The starting design was a 65-residue minibinder against the SUKH-3 immunity protein of a toxin-antitoxin system from Microbacterium keratanolyticum.

Target sequence: MKPGSASDVSRVVERLRSAGWQHAPAPAPDANLPARLEGALPDAIAWVSSFGLLSNAAETTWFLSRDDYARADADGFAWDEFEVLSRDAADDPESLAAVAAFWRSHLPILQSVDGAYVYLAVRSDGAVVCGEEPEFEETTVVADSIGHLLDRIIAEPVVPGDIIDRLFFRSAV

Starting binder: MEREPLTMEEFENMSPEEQISYKREVRKNQMGWWKEYKETGDEESLELYEEFKEHFHEITAYLYR

Here is the predicted structure of the unmutated complex.
Amino acid sequence: MKPGSASDVSRVVERLRSAGWQHAPAPAPDANLPARLEGALPDAIAWVSSFGLLSNAAETTWFLSRDDYARADADGFAWDEFEVLSRDAADDPESLAAVAAFWRSHLPILQSVDGAYVYLAVRSDGAVVCGEEPEFEETTVVADSIGHLLDRIIAEPVVPGDIIDRLFFRSAV
Amino acid sequence: MEREPLTMEEFENMSPEEQISYKREVRKNQMGWWKEYKETGDEESLELYEEFKEHFHEITAYLYR
């Protein structure tokens, strides 16, 4: 089975819904791709376009959907919030430039405020990385691709306490 | 750097514009204490970092609820 296929999306949604997550289908196709997604990897664009809503029950951990990247002034947590937080904390031009360079090569695809502030992003080489406060730009690789990430979400049994459990299932809490 | 955040009551009484500016200041203090802890190992700096972090989470939740 190819990672990131329509079958994988349905399996991920089923897996997450069984864990209490909320899902809404992708809205009708829109001609305009949000600017942030221009030049993004095709599998990242496909993934964020495959649903309209995908969040835990408490709405404290959520995947970003395609339209989220067009809303810089949303009432809620914006798609670029962790970049903004890092920029606001930067105290010199070199730090500010490093933050900008990092986020140019990292597309956030999941945000969590359920306890620690955490995100998942697709790096320009396709890997999925996890960043966590306080040093958002100090990341670990959690999957080689979005497809690999989806396979990890589907996989059973859940490994208690690992990042997939922390973000999606909370079995060790 | 500040050693004590304002109370939630003081924050909630600010105008919306003052609240956004204050949120930025809290984040700067949070990270300032983290940097101090990283450079020195001083446990008081870690405690101050955690206090401002908890406050930052509270004010963020208030603003985005």

All structures and changes in binding described here were computed, and none was checked by experiment.

The binder met the target with its second and third helices. On helix 2, K23, R24, K35 and K38 formed salt bridges with the target's E81, D88, D91 and E135, respectively. Between them, binder M31 lay against target A89 and P134, while binder W34 rested on P134 and hydrogen-bonded to E135.

Along helix 3, binder Y49 touched target P134, K53 lay along target E133, and F56 covered target L85 and Y117. Binder H57 also leaned on Y117 and hydrogen-bonded to E133. Farther along, binder T60 and Y64 met target F77, with Y64 also reaching target G76.

Each mutant was compared with the baseline, the best design up to that point. All mutations were in the binder.

## Mutant 1: R27Y

With R27Y, on helix 2, the modelled interaction got much stronger. The arginine had only grazed target L85, A89, P134 and F136, whereas the tyrosine settled against L85 and A89. Binder K35 also gained a hydrogen bond to the backbone of target A89. This patch is nonpolar, and tyrosine probably fitted it better than a flexible, charged side chain did. The mutant became the baseline.

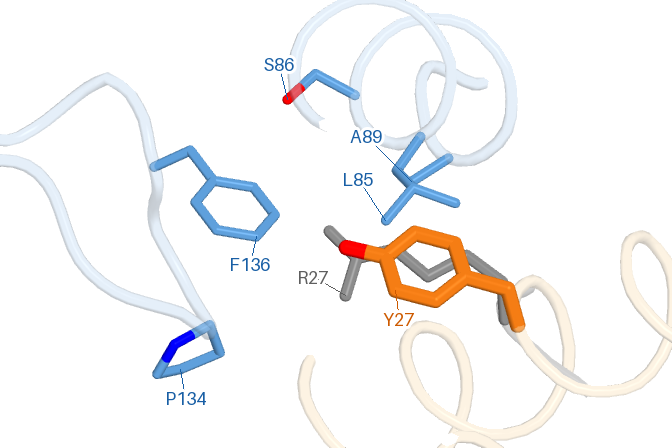
R27Y, with the old side chain in gray, the new one in orange, and target L85, S86, A89, P134 and F136 in blue. The close-ups each come from a single predicted structure, whose polar contacts are dashed; the description keeps to bonds found in a majority of the models.

## Mutant 2: Y27F

Y27F was expected to hurt binding greatly. Phenylalanine kept the contacts with target L85 and A89 and added F136, while binder T60 reached target Y117, so the contacts did not explain the loss. Since the side chains differ only by a hydroxyl, that group presumably mattered, although it showed no hydrogen bond to the target. Y27 was kept.

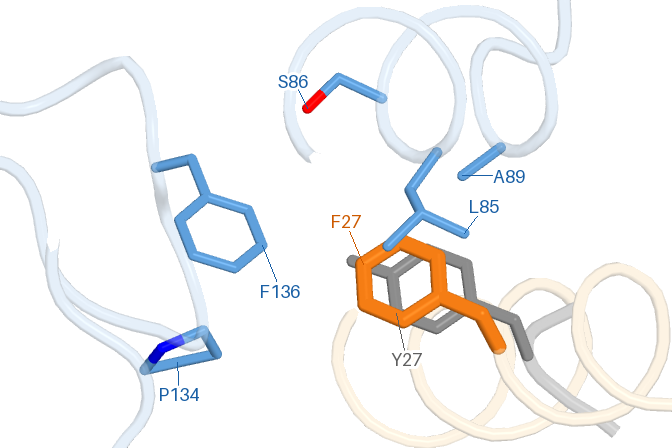
Y27F beside target L85, S86, A89, P134 and F136.

## Mutant 3: Y27K

The Y27K mutant was expected to be a much weaker binder. Lysine still lay against target L85 and formed a salt bridge with target E133, but it lost A89. Elsewhere, binder T60 picked up target Y117. A new charge pair apparently could not replace the fit of tyrosine on the nonpolar patch, and the baseline stood.

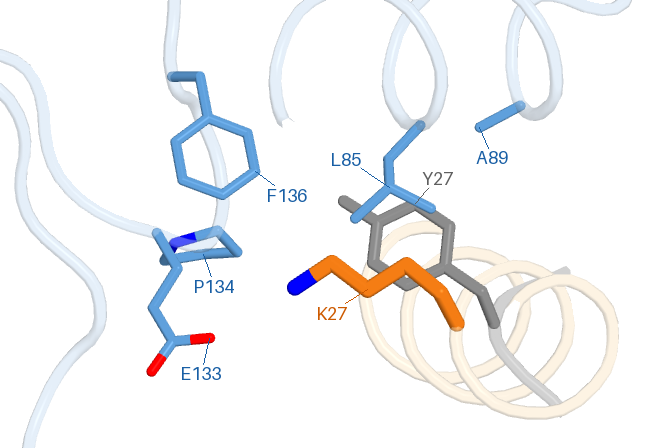
Y27K with target L85, A89, E133, P134 and F136.

## Mutant 4: H57Y

On helix 3, H57Y made the modelled interaction much weaker. Like histidine, tyrosine touched target Y117 and hydrogen-bonded to E133. It also pressed against target G115 and hydrogen-bonded to the backbone of G115 and A116, but binder Y49 lost its contact with target P134. The larger ring may have shifted the helix, so that local gains came at a cost elsewhere. H57 stayed.

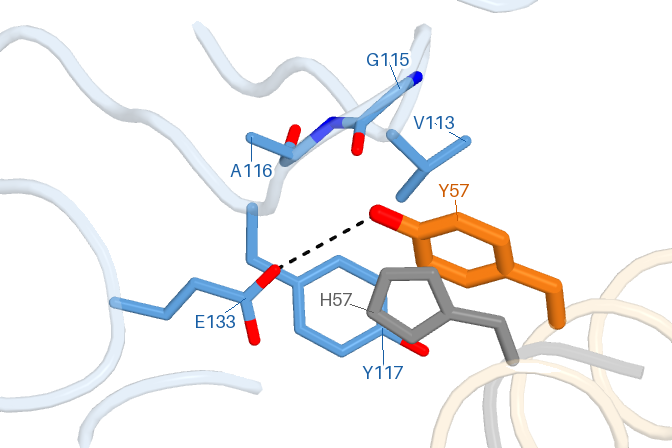
H57Y among target V113, G115, A116, Y117 and E133.

## Mutant 5: K35A

K35A, on helix 2, was expected to leave binding about the same. Lysine had formed a salt bridge with target D91 and a hydrogen bond to the backbone of target A89, while alanine made no lasting contact. Polar bonds at a surface compete with water, which may be why these seemed to add so little. The mutation was not carried forward.

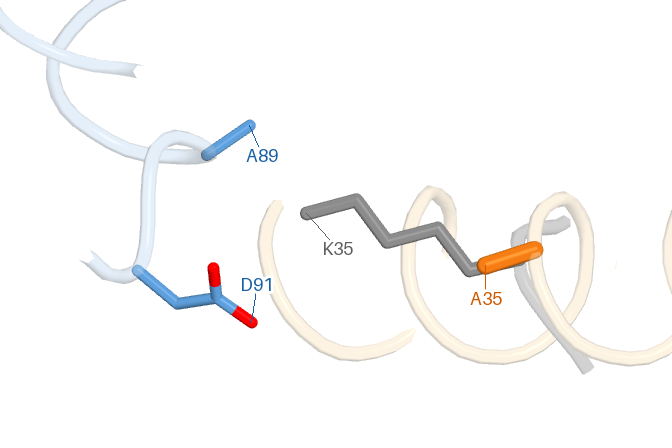
K35A near target A89 and D91.

## Mutant 6: Y64M

The modelled interaction hardly changed with Y64M, near the end of helix 3. Tyrosine had rested on target G76 and F77. Methionine kept F77 and exchanged G76 for target W62 and V113, while binder T60 gained target Y117. One set of nonpolar contacts seemed as serviceable as the other, and the baseline retained Y64.

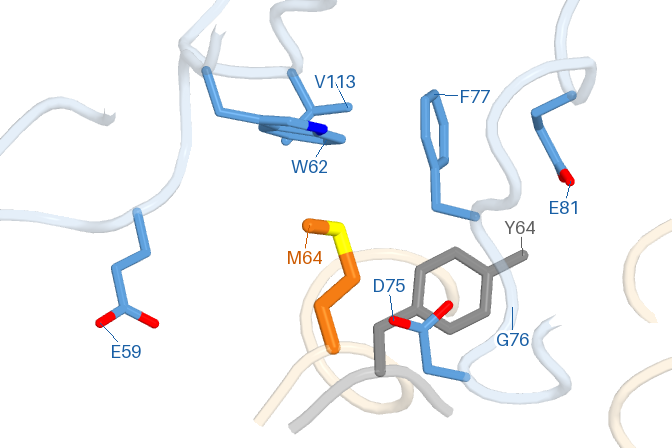
Y64M with nearby target residues, including W62, G76, F77 and V113.

## Mutant 7: Y27I

Y27I was expected to give a far weaker binder. Isoleucine touched target L85 and A89, as tyrosine had, and D88 as well, but binder K35 lost its hydrogen bond to the A89 backbone. That bond was an unlikely explanation, since K35A had removed it with little effect. More plausibly, a shorter, branched side chain could not reproduce tyrosine's fit, however hydrophobic it was. Y27 remained.

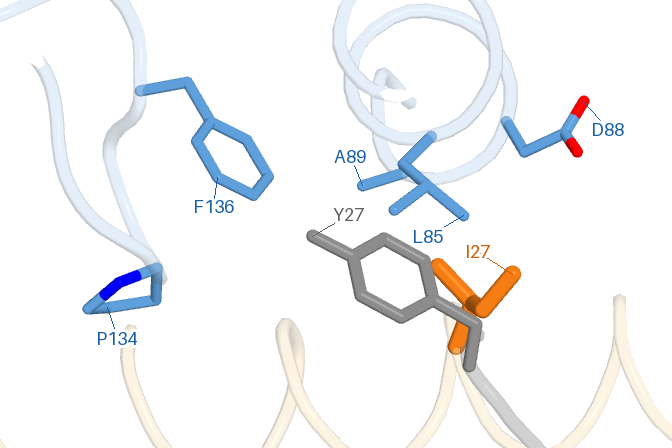
Y27I beside target L85, D88, A89, P134 and F136.

## Mutant 8: K28I

K28I, on helix 2, was expected to help binding. Lysine and isoleucine both merely brushed target D88, so the contacts did not account for the gain. An indirect effect within the binder was possible, such as less crowding of positive charges along the helix. This mutant, carrying both R27Y and K28I, became the baseline.

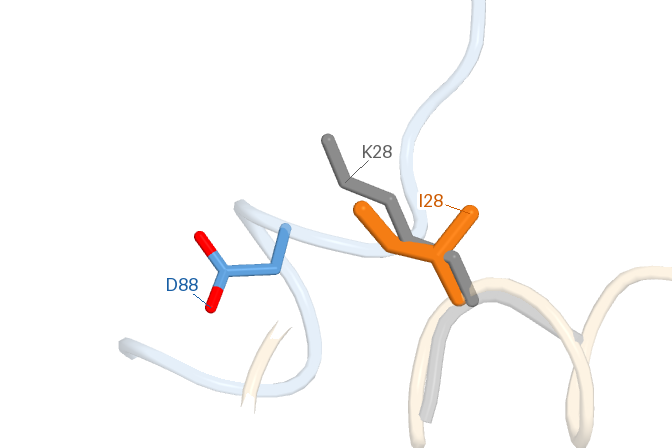
K28I and target D88.

## Mutant 9: I20L

The I20L mutant was expected to bind about as well as the new baseline. At this position early in helix 2, isoleucine had no persistent contact with the target, whereas leucine reached target A74 and D75. The added contact was perhaps too peripheral to matter, and I20 was kept.

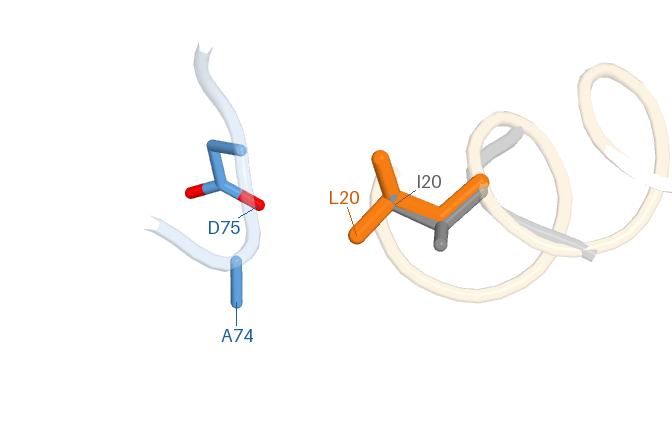
I20L near target A74 and D75.

## Mutant 10: F56H

F56H, on helix 3, left the modelled interaction about as strong as before. Phenylalanine had lain against target L85 and Y117, and histidine kept only L85. A smaller, more polar ring thus seemed sufficient, possibly because it still covered the leucine. The baseline kept F56.

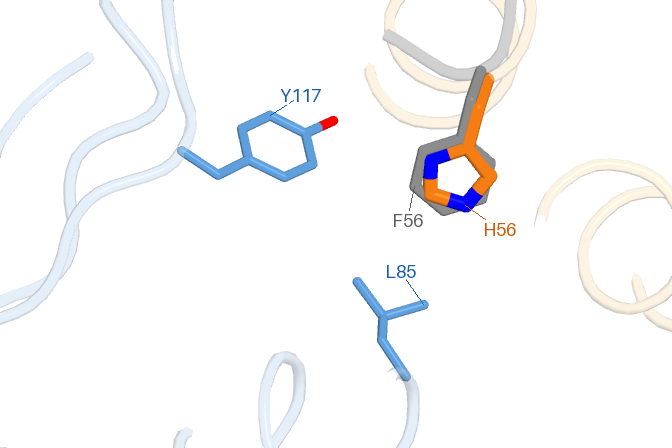
F56H with target L85 and Y117.

## Mutant 11: R24K

R24K, on helix 2, was expected neither to help nor to hurt. Lysine lay along target D88 and formed a salt bridge with it, just as arginine had. Either long, positive side chain apparently suited this acidic partner, and R24 stayed in place.

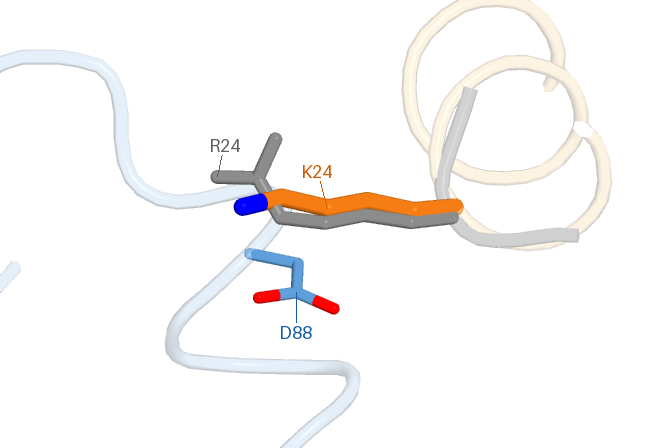
R24K beside target D88.

## Mutant 12: K53R

With K53R, on helix 3, predicted binding was essentially unchanged. Lysine had rested against target E133, and arginine kept that contact while adding a salt bridge. The cost of drawing charged groups out of water may have offset their attraction. The mutation was not adopted.

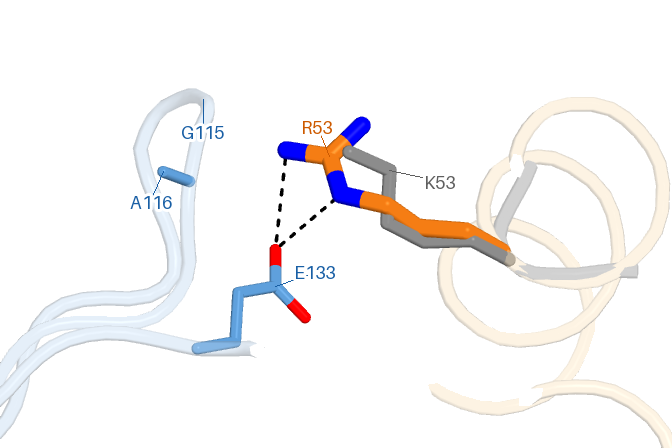
K53R with target G115, A116 and E133.

## Mutant 13: Y64V

Y64V was expected to make little difference to binding. The smaller valine still touched target F77 but no longer reached G76, while binder K23 gained a hydrogen bond to the backbone of that glycine. As with methionine, the result suggested that this end of helix 3 did not need an aromatic ring. The baseline was unchanged.

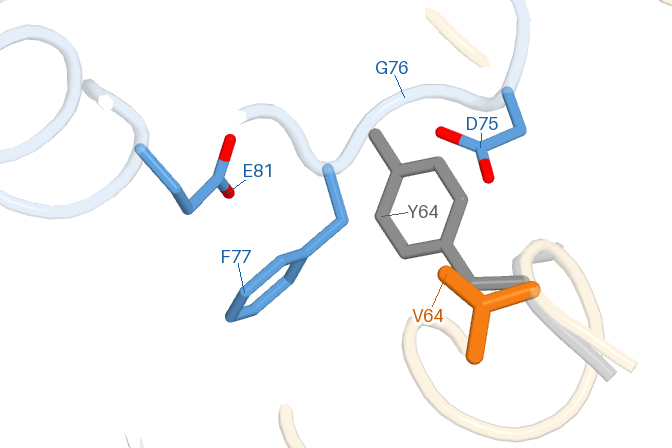
Y64V near target D75, G76, F77 and E81.

## Mutant 14: A61L

The modelled interaction stayed about the same with A61L. Neither alanine nor leucine kept up any contact with the target from this position on helix 3, so the extra nonpolar bulk presumably had no partner there. A61 was retained.

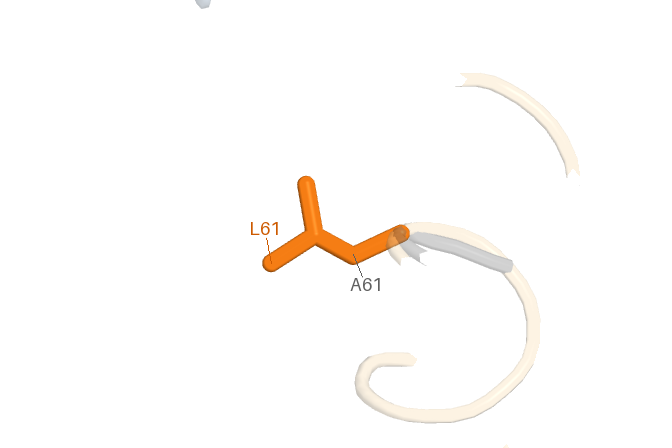
A61L, with no target residue close enough to be drawn.

## Mutant 15: Y27V

Y27V was expected to hurt binding severely. The mutant could not be placed reliably on the target, so its contacts could not be compared with those of tyrosine on target L85 and A89. By analogy with isoleucine, valine may have been too short and branched for the patch, but this remained a guess. The baseline kept Y27.

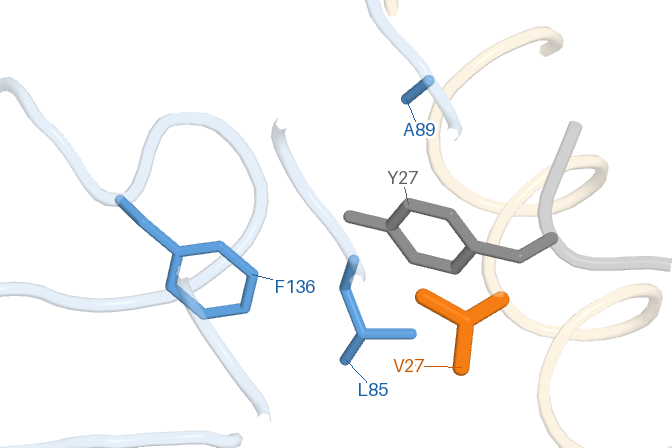
Y27V with target L85, A89 and F136.

## Mutant 16: F56A

The F56A mutant was expected to be a much weaker binder. Where phenylalanine had covered target L85 and Y117, alanine lost L85 and only skimmed Y117. Histidine had given up Y117 with no clear penalty, so the likelier cause was the loss of a side chain large enough to cover L85. F56 remained.

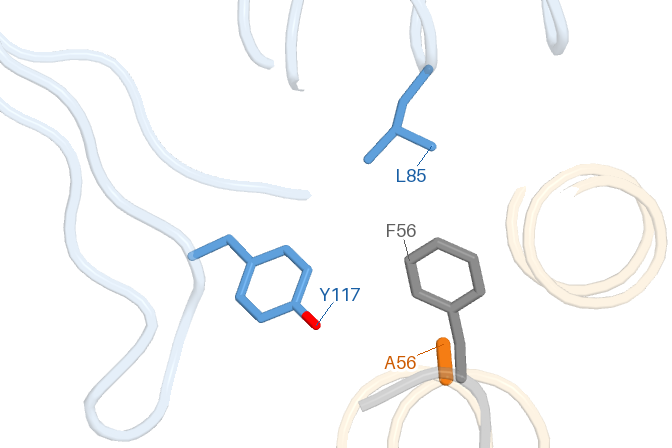
F56A beside target L85 and Y117.

## Mutant 17: H57E

With H57E, the modelled interaction got far weaker. Glutamate still touched target Y117, but in place of histidine's hydrogen bond it set a negative charge next to target E133. Binder K53 gained a salt bridge with E133, which apparently did not offset the repulsion. Together with H57Y, this suggested that both size and charge mattered here, and H57 was kept.

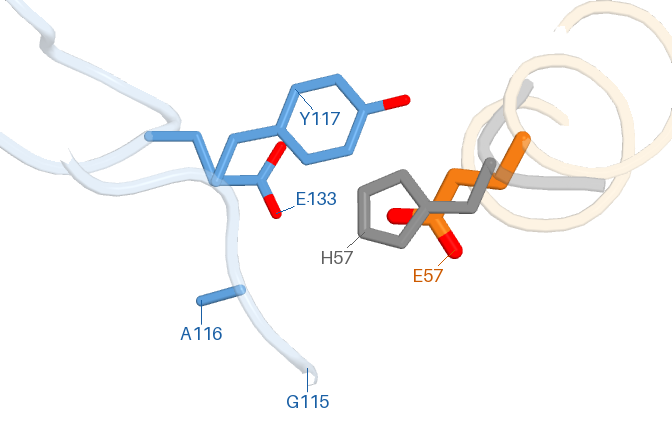
H57E among target G115, A116, Y117 and E133.

## Mutant 18: Y64N

Y64N was expected to be neutral for binding. Asparagine gave up tyrosine's packing against target G76 and F77 and hydrogen-bonded to the F77 backbone instead. With aromatic, aliphatic and polar side chains all faring alike, this position probably contributed little that was specific. The mutation was not carried forward.

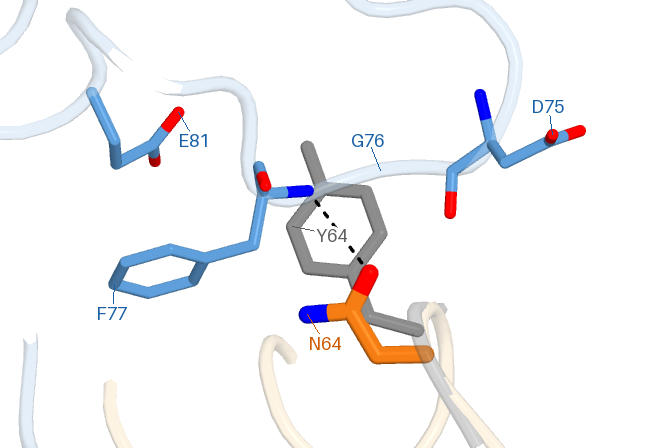
Y64N near target D75, G76, F77 and E81.

## The final design

The best design carried R27Y and K28I. It was expected to be a much stronger binder than the starting design, and its interface was predicted with confidence.

Final binder: MEREPLTMEEFENMSPEEQISYKREVYINQMGWWKEYKETGDEESLELYEEFKEHFHEITAYLYR

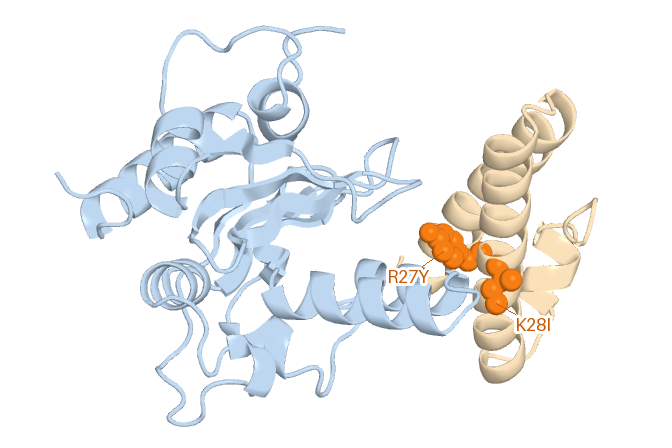
The final complex, with the target in pale blue, the binder in pale orange, and the side chains from R27Y and K28I as orange spheres.

## What the target favored

The predictions favored a binder that covered the target's nonpolar surface around L85, A89 and Y117, with binder positions 27, 56 and 57 mattering most among those tested. Position 27 called for tyrosine, and even phenylalanine fell far short. Position 56 took a ring that reached target L85, either phenylalanine or histidine. Position 57 did best with histidine, set against target Y117 and hydrogen-bonded to E133. Isoleucine was preferred to lysine at position 28, for reasons the contacts did not reveal.

Positive binder side chains complemented the surrounding acidic residues, although removing the salt bridge at position 35 or adding one at 53 barely altered predicted binding. Positions 20, 24, 61 and 64 also tolerated the substitutions tried. Binder K23, M31, W34, K38, Y49 and T60 contacted the target but were never mutated, so their importance remained untested.

The predictions argued against charged or branched aliphatic side chains at position 27, or removing its hydroxyl. They also disfavored trimming position 56 to alanine, and giving position 57 a ring as large as tyrosine's or a negative charge beside target E133.